Designing a minibinder against a T9SS type A sorting domain

The target is a T9SS type A sorting domain-containing protein from Chitinophagaceae, and the sequence used here may be just one domain of it. The binding site is a surface of beta strands and adjoining loops, with a mix of hydrophobic and polar side chains.

Target sequence: MINEVLVNPDPFTNAFTLEINCNQNLHAIVRLINAEDRIVKLFSWYLLKGANITSIEDISSTVGGKCRLDVINQDGTLLHTIDVTQSN

Starting binder, 89 residues: NNPFPYDEGNPDYLFPLVYMFLEGVVEGGVTNKRSRRLLKEFVEFMIEEVDDKKKIKKFLEDLIKELDKYGDKYDEYKKILKEAIKELN

Nothing here is measured in the laboratory: the structures and the outcomes are all computed predictions.

The starting binder meets the target with an N-terminal loop and two helices. The loop lies against target Phe43, Trp45 and Thr54. Helix 1 runs from target Leu42 and Phe43 across Ile29 and His27 to the loop formed by Gln74, Asp75 and Gly76. Helix 2 touches target Ile39, Leu42, Ile29, Ile72 and Gly76, and forms a salt bridge with Arg31. Every mutation is in the binder, and each design is made from, and compared with, the best design so far.

Tyr13Gly + Leu17Ile + Phe45Tyr ranks far worse. Binder Tyr13 hydrogen bonds to the backbone of target Leu42 and packs against Phe43; glycine does neither, and it also tends to destabilize helices. Isoleucine at 17 keeps target Leu42 and Phe43 but loses Ser44. The new tyrosine at 45 adds packing and a hydrogen bond to target Val40, yet any benefit appears to be outweighed.

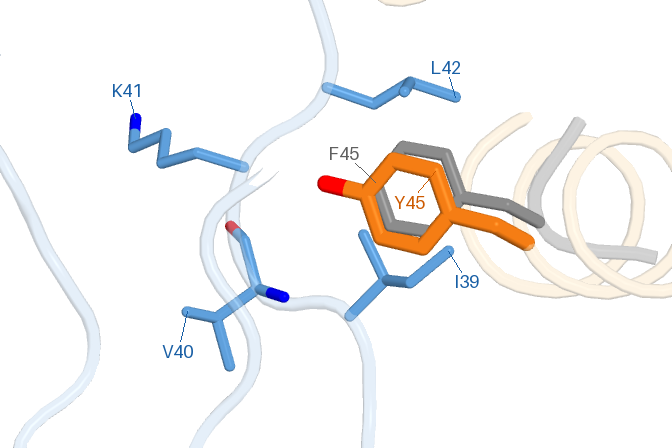
Phe45Tyr beside target Ile39, Val40, Lys41 and Leu42, with the old side chain in gray, the new one in orange and the target's residues in blue. Dashes in these pictures mark polar contacts in a single prediction; the discussion ignores those that don't recur across predictions.

With Asn2Ile + Met20Phe + Gly24Arg, the binder ranks far worse. Binder Met20 lies against target His27, Ile29 and Gln74, and its backbone hydrogen bonds to Gln74. Phenylalanine makes no lasting contact, while the new Arg24 takes up His27 and Gln74, so the rigid ring may fit this spot poorly. Isoleucine at 2 also gives up a hydrogen bond to target Asn52.

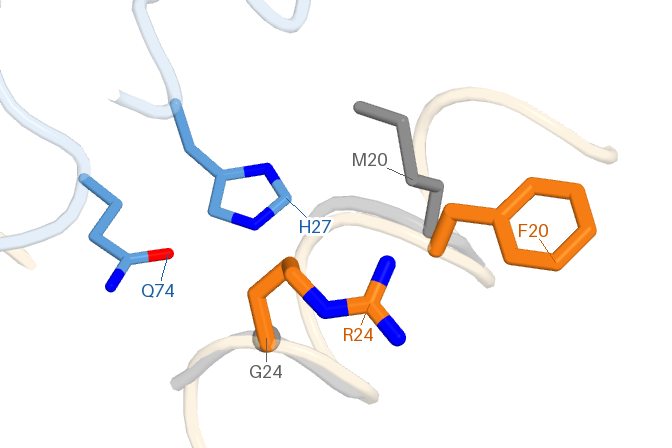
Met20Phe and Gly24Arg near target His27 and Gln74, with the old binder laid onto the new pose.

Tyr6Trp + Ser35Glu + Glu41Asn ranks far worse, and the complex is too uncertain for its contacts to be read. Neutral asparagine cannot replace the salt bridge from binder Glu41 to target Arg31. Glutamate at 35 would bring a negative charge near target Asp75, and tryptophan enlarges a ring that rests on target Phe43. Any of these could contribute.

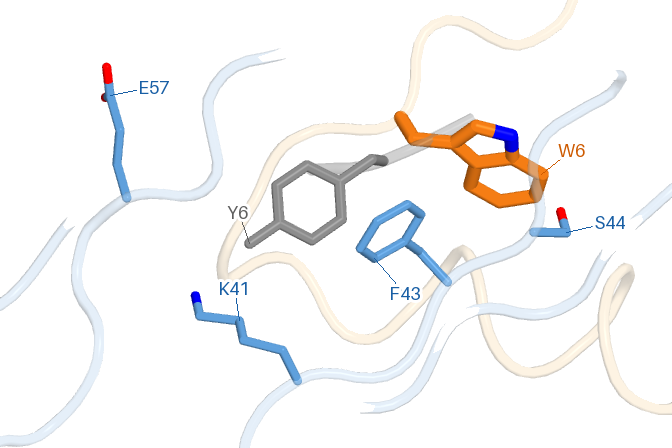
Tyr6Trp near target Lys41, Phe43, Ser44 and Glu57, with the variant laid onto the earlier design's pose.

Phe21Trp ranks far worse, leaving no reliable placement of the binder. Here a single mutation is responsible. Binder Phe21 packs against target Ile29 and Gly76, and because glycine has no side chain, the ring can lie close to the target's backbone. Such a fit probably depends on shape, which the larger indole would not match.

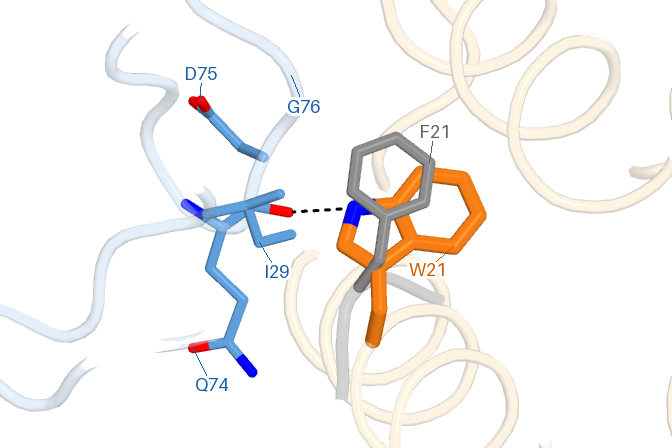
Phe21Trp beside target Ile29, Gln74, Asp75 and Gly76.

The combination Asn2Tyr + Gly24Arg + Val25His ranks far worse, with no well-defined complex. Binder Val25 packs against target Asp75, and Gly24 just brushes Gln74 and Asp75, so two larger side chains could crowd that loop. The asparagine that hydrogen bonds to target Asn52 is also gone. Gly24Arg has now appeared in two poorly ranked designs, though never alone.

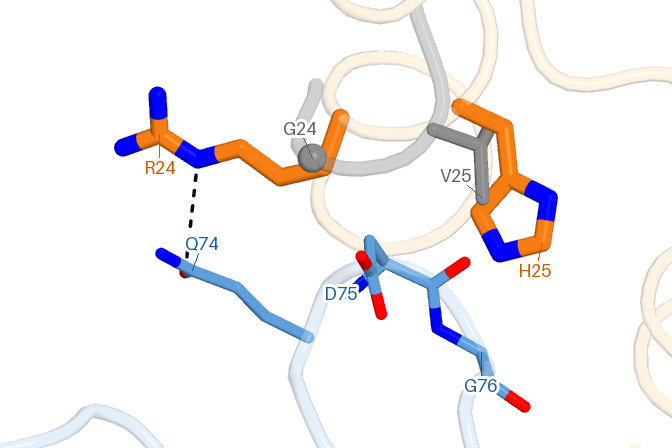
Val25His and Gly24Arg near target Gln74, Asp75 and Gly76.

Leu17Arg ranks far worse. Binder Leu17 sits on target Leu42, Phe43 and Ser44. Arginine gains hydrogen bonds to Ser44 but leaves Leu42, and the rest of the helix shifts its contacts: binder Tyr13 stops packing on target Phe43, and binder Met20 loses target His27 and Ile29. New hydrogen bonds, including others farther along the helix, apparently do not make up for the lost hydrophobic packing.

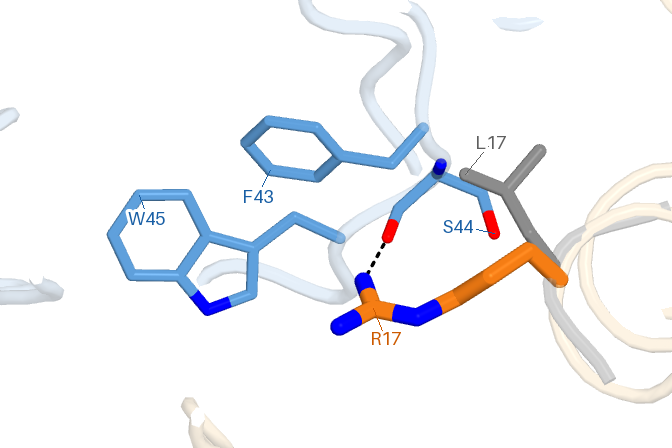
Leu17Arg near target Phe43, Ser44 and Trp45, with the old binder laid onto the new pose.

For Val25Gln + Leu38Tyr + Phe42Leu, the ranking is far worse and the binder's position is unresolved. Binder Leu38 normally meets target Ile72 and Gly76, and binder Phe42 covers target Ile29 and Leu42. Enlarging one and shrinking the other may spoil the fit of helix 2, although the polar replacement for Val25, next to target Asp75, cannot be excluded.

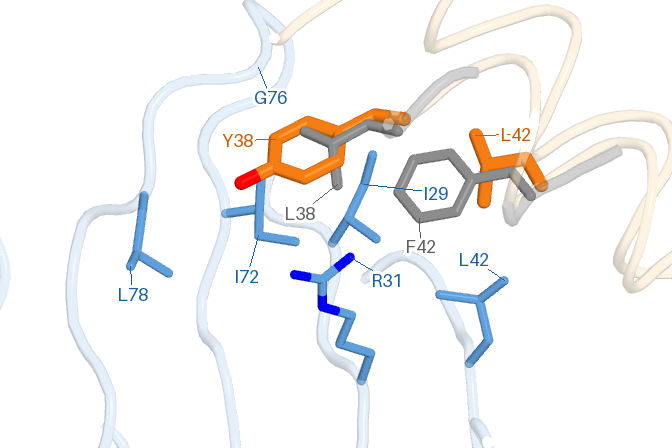
Leu38Tyr and Phe42Leu among target Ile29, Arg31, Leu42, Ile72, Gly76 and Leu78.

Phe45Trp also ranks far worse, and no dependable complex emerges. Binder Phe45 rests on the aliphatic side chains of target Ile39 and Leu42. Tryptophan is still aromatic and largely hydrophobic, so the likely difficulty is its wider ring system. Being of the same chemical class does not guarantee a fit.

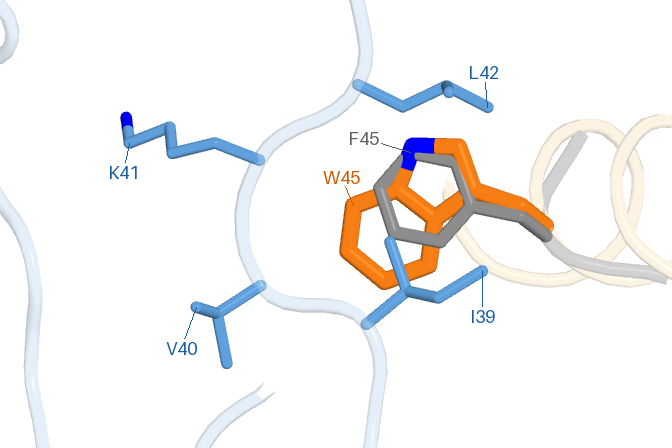
Phe45Trp beside target Ile39, Val40, Lys41 and Leu42.

Leu14Val + Phe21Met + Arg34Phe ranks far worse, without a trustworthy structure to inspect. Valine shortens the binder side chain that reaches target Leu42, methionine replaces the flat ring on target Ile29 and Gly76 with a flexible chain, and phenylalanine removes a charge near Gly76. The result fits a shape requirement at 21 but does not isolate it.

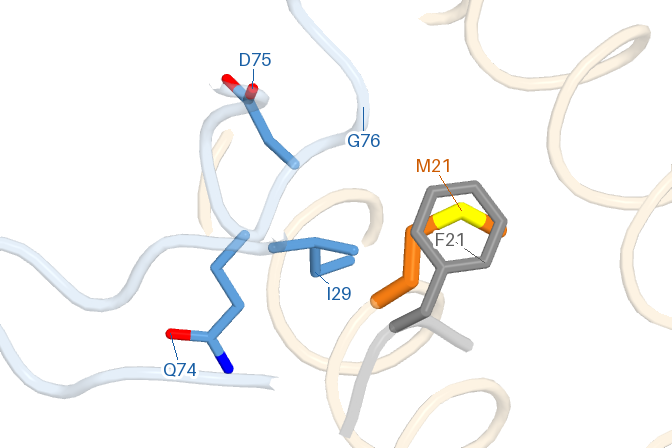
Phe21Met beside target Ile29, Gln74, Asp75 and Gly76.

Introducing Met20Ile + Ser35Tyr + Glu41Gln ranks the binder far worse and leaves its docking uncertain. Isoleucine branches right next to the backbone and may not follow methionine's path to target His27, Ile29 and Gln74. Tyrosine adds bulk near target Asp75, and glutamine removes the charge that pairs with target Arg31. The three effects cannot be separated.

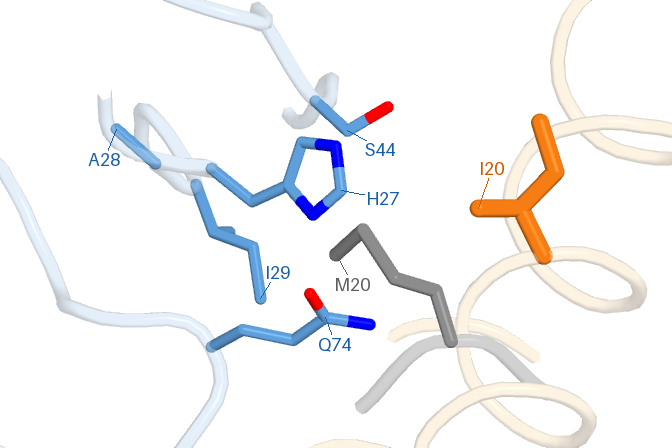
Met20Ile near target His27, Ala28, Ile29, Ser44 and Gln74.

Asn2Met + Val25Gln + Arg34Lys ranks worse. Methionine at 2 trades the hydrogen bond to target Asn52 for packing on target Leu48. Glutamine at 25 stays against target Asp75 and adds a hydrogen bond to the backbone of Gln74, while lysine at 34, like arginine, only grazes target Gly76. These contacts do not clearly explain the decline.

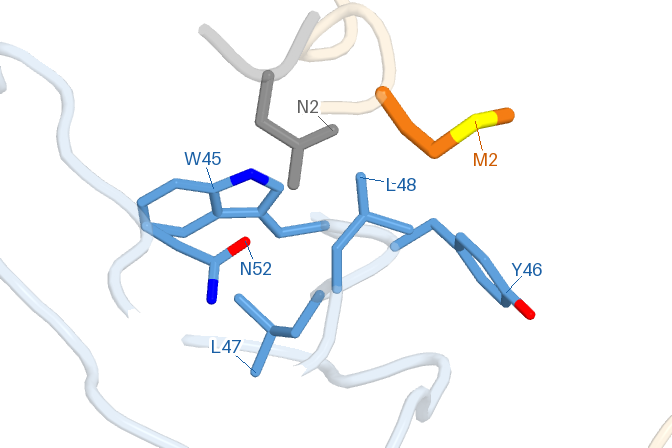
Asn2Met near target Trp45, Tyr46, Leu47, Leu48 and Asn52.

Phe21Ser + Glu23Tyr + Ser35Lys ranks far worse, and the binder finds no convincing position. Small, polar serine would leave target Ile29 and Gly76 without their covering ring. The residues replaced at 23 and 35 only skim target Gln74 and Asp75, respectively, which makes the loss of Phe21 the likeliest cause.

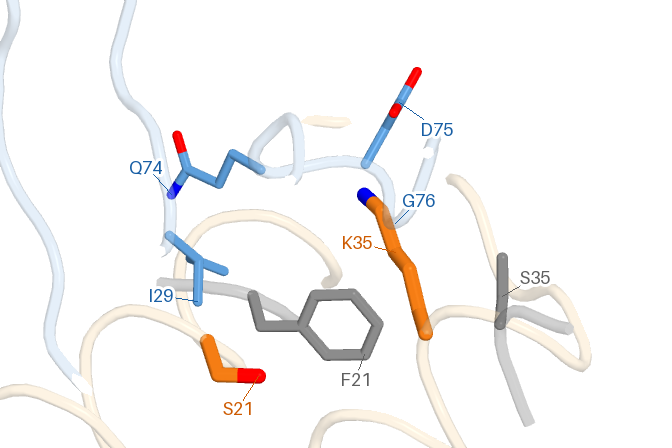
Phe21Ser and Ser35Lys near target Ile29, Gln74, Asp75 and Gly76.

Asn2Phe + Phe4Ala + Glu8Asp ranks about the same, so the starting binder remains the best design so far. Position 2 loses its hydrogen bond to target Asn52, and position 4 its packing on target Phe43, Trp45 and Thr54. Binder Pro5 moves onto Phe43 and Thr54, however, which suggests that the loop can rearrange to compensate. Aspartate at 8 keeps a negative charge close to target Asp58.

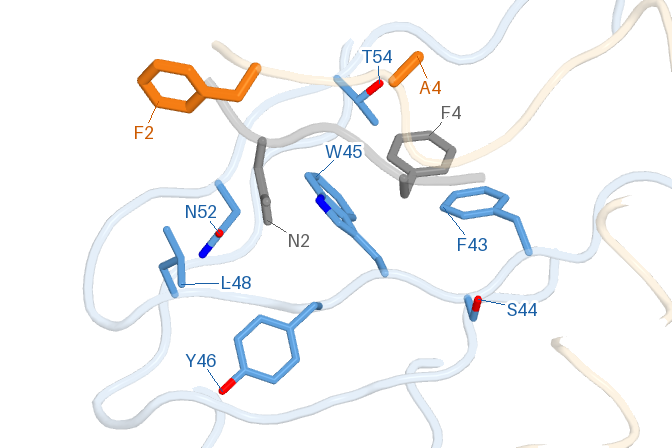
Asn2Phe and Phe4Ala near target Phe43, Ser44, Trp45, Tyr46, Leu48, Asn52 and Thr54.

With Asn1Leu + Tyr6Val + Glu23Asp, the design ranks worse. Valine at 6 scarcely reaches target Phe43, against which tyrosine packs, and position 1 loses a faint contact with target Ile53. Position 23 remains marginal to target Gln74. Giving up packing at 6 with nothing in return may be the cost, even though binder Glu8 moves away from the like charge of target Asp58.

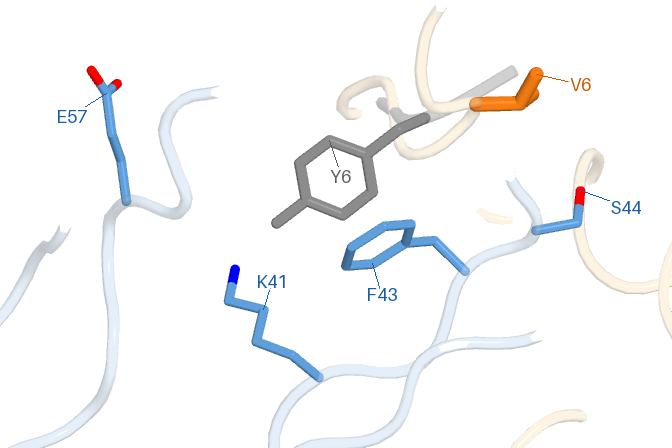
Tyr6Val near target Lys41, Phe43, Ser44 and Glu57.

Tyr6Leu + Glu8Thr + Leu14His ranks worse. In the loop, leucine packs on target Phe43, Trp45 and Thr54, and threonine removes the like charge near target Asp58 and touches Phe43. In helix 1, however, histidine has little hold on target Leu42, and binder Tyr13 loses both its hydrogen bond to Leu42 and its packing on Phe43. The helix's losses plausibly outweigh the loop's gains.

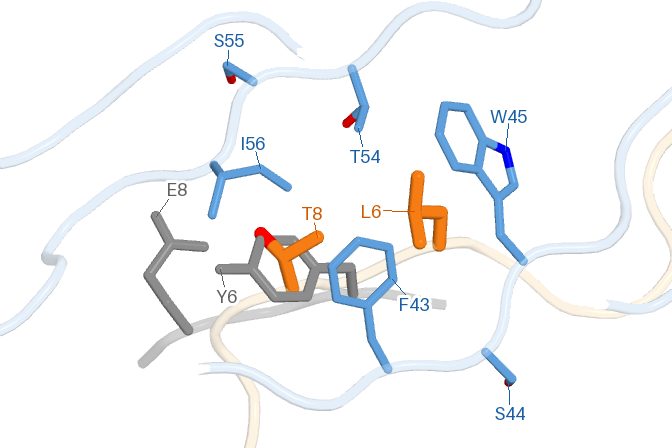
Tyr6Leu and Glu8Thr near target Phe43, Ser44, Trp45, Thr54, Ser55 and Ile56, with the old binder laid onto the new pose.

Pro5Val + Met20Leu + Gly28Lys ranks better and becomes the best design so far, with all three mutations carried forward. Leucine at 20 loses target Ile29 but keeps His27 and Gln74, including the hydrogen bond from its own backbone. Where glycine makes no steady contact, binder Lys28 now lies against target Asp75, putting a positive charge beside a negative one. Valine at 5 has no consistent partner. The lysine is an attractive explanation, but it is not tested alone.

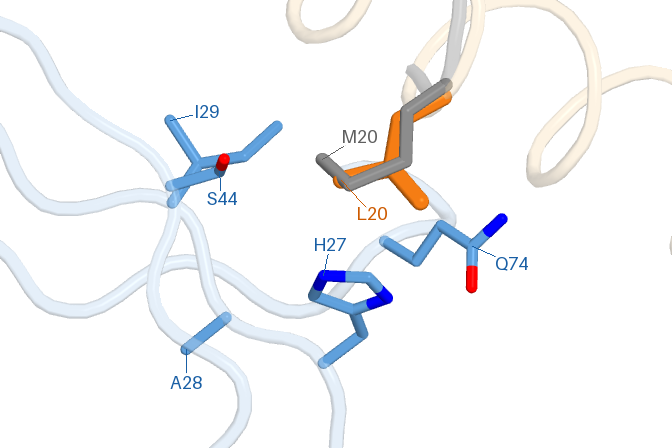
Met20Leu near target His27, Ala28, Ile29, Ser44 and Gln74.

Phe4Asn + Glu8Met + Val30Leu ranks better still, and these mutations are kept too. In the parent design, binder Phe4 only brushes target Ser44 and Trp45, so little is lost, and neither Asn4 nor Met8 makes a steady contact. The longer leucine at 30 packs on target Asp75, binder Lys28 now forms a salt bridge with that aspartate, and binder Val5 settles on target Phe43. Binder Leu38 loses target Ile72, but closer engagement of Asp75 may matter more.

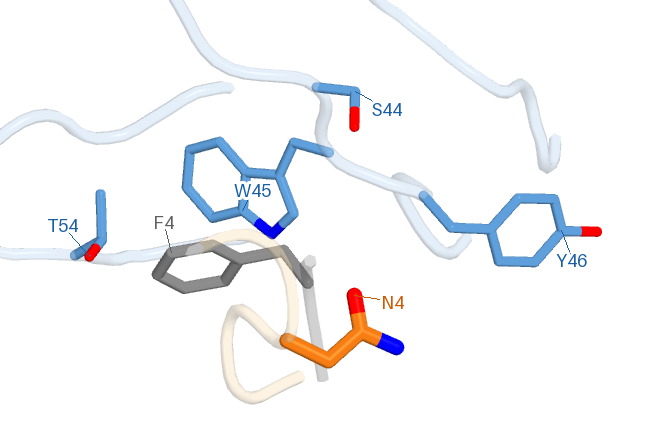
Phe4Asn near target Ser44, Trp45, Tyr46 and Thr54.

Tyr6Ser ranks better and is adopted as the best design so far. By this stage binder Tyr6 has no stable contact with the target. Serine packs on target Phe43 and hydrogen bonds to Ser44, including a bond between the two backbones. Binder Asn4 gains a similar backbone pairing with target Tyr46, and binder Asn2 bonds to the backbone of target Ile53. Some packing by binder Pro3 and Leu14 is lost. The small polar residue seems to let the loop lie along the target strand, much as a neighboring strand would in a beta sheet.

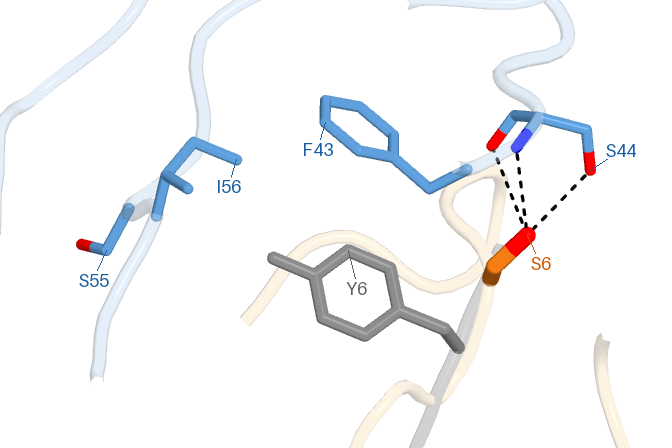
Tyr6Ser near target Phe43, Ser44, Ser55 and Ile56.

Asn2Val + Asn4Tyr + Leu20Thr ranks far worse and is not kept. Valine loses the hydrogen bond to the backbone of target Ile53. Tyrosine preserves the backbone pairing with target Tyr46 and adds packing on Leu48, but lacks asparagine's additional bond to Tyr46. Threonine at 20 hydrogen bonds to target Gln74 but no longer packs on it or on His27. The decline could come from the loop, the helix or both.

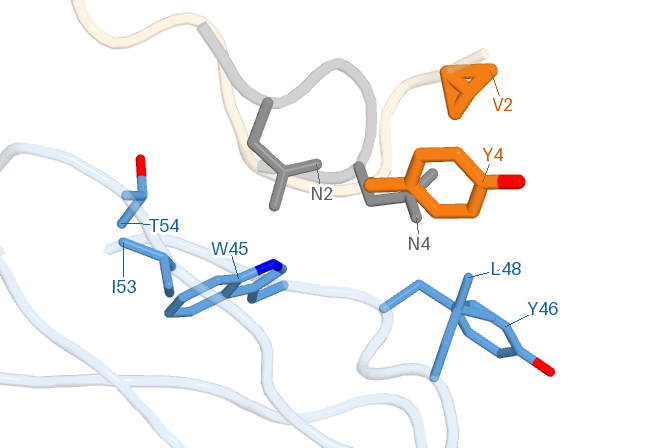
Asn4Tyr and Asn2Val near target Trp45, Tyr46, Leu48, Ile53 and Thr54.

The best design overall therefore carries Phe4Asn + Pro5Val + Tyr6Ser + Glu8Met + Met20Leu + Gly28Lys + Val30Leu. It ranks far better than the starting binder and its interface is predicted with confidence, although whether it really binds is unknown.

Final binder: NNPNVSDMGNPDYLFPLVYLFLEGVVEKGLTNKRSRRLLKEFVEFMIEEVDDKKKIKKFLEDLIKELDKYGDKYDEYKKILKEAIKELN

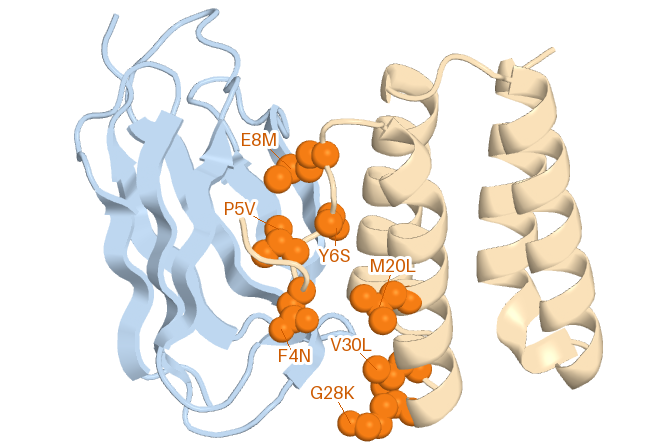
The whole final complex, with the target in pale blue, the binder in pale orange and the side chains that differ from the start as orange spheres.

The predictions favor a binder that covers target Ile29, Ile39, Leu42 and Phe43 with closely fitted hydrophobic side chains. Single mutations support leucine at binder position 17 and phenylalanine at 21 and 45. Binder Tyr13, with its hydrogen bond to the backbone of target Leu42, and binder Leu38 and Phe42 also appear worth keeping, though they are changed only in combinations. At 20, leucine or methionine suits target His27 and Gln74, whereas designs with phenylalanine, isoleucine or threonine all rank far worse.

Around this core, the predictions favor complementary charges and backbone pairing. Binder Glu41 pairs with target Arg31, and binder Lys28 with target Asp75, which binder Val25 and Leu30 also pack against. In the N-terminal loop, serine at 6 and asparagine at 4 and 2 hydrogen bond to target Ser44, Tyr46 and Ile53, while binder Val5 lies on target Phe43, Trp45 and Thr54. The changes to avoid are tryptophan at 21 or 45, arginine at 17 and, more generally, polar contacts gained at the expense of the helices' hydrophobic packing.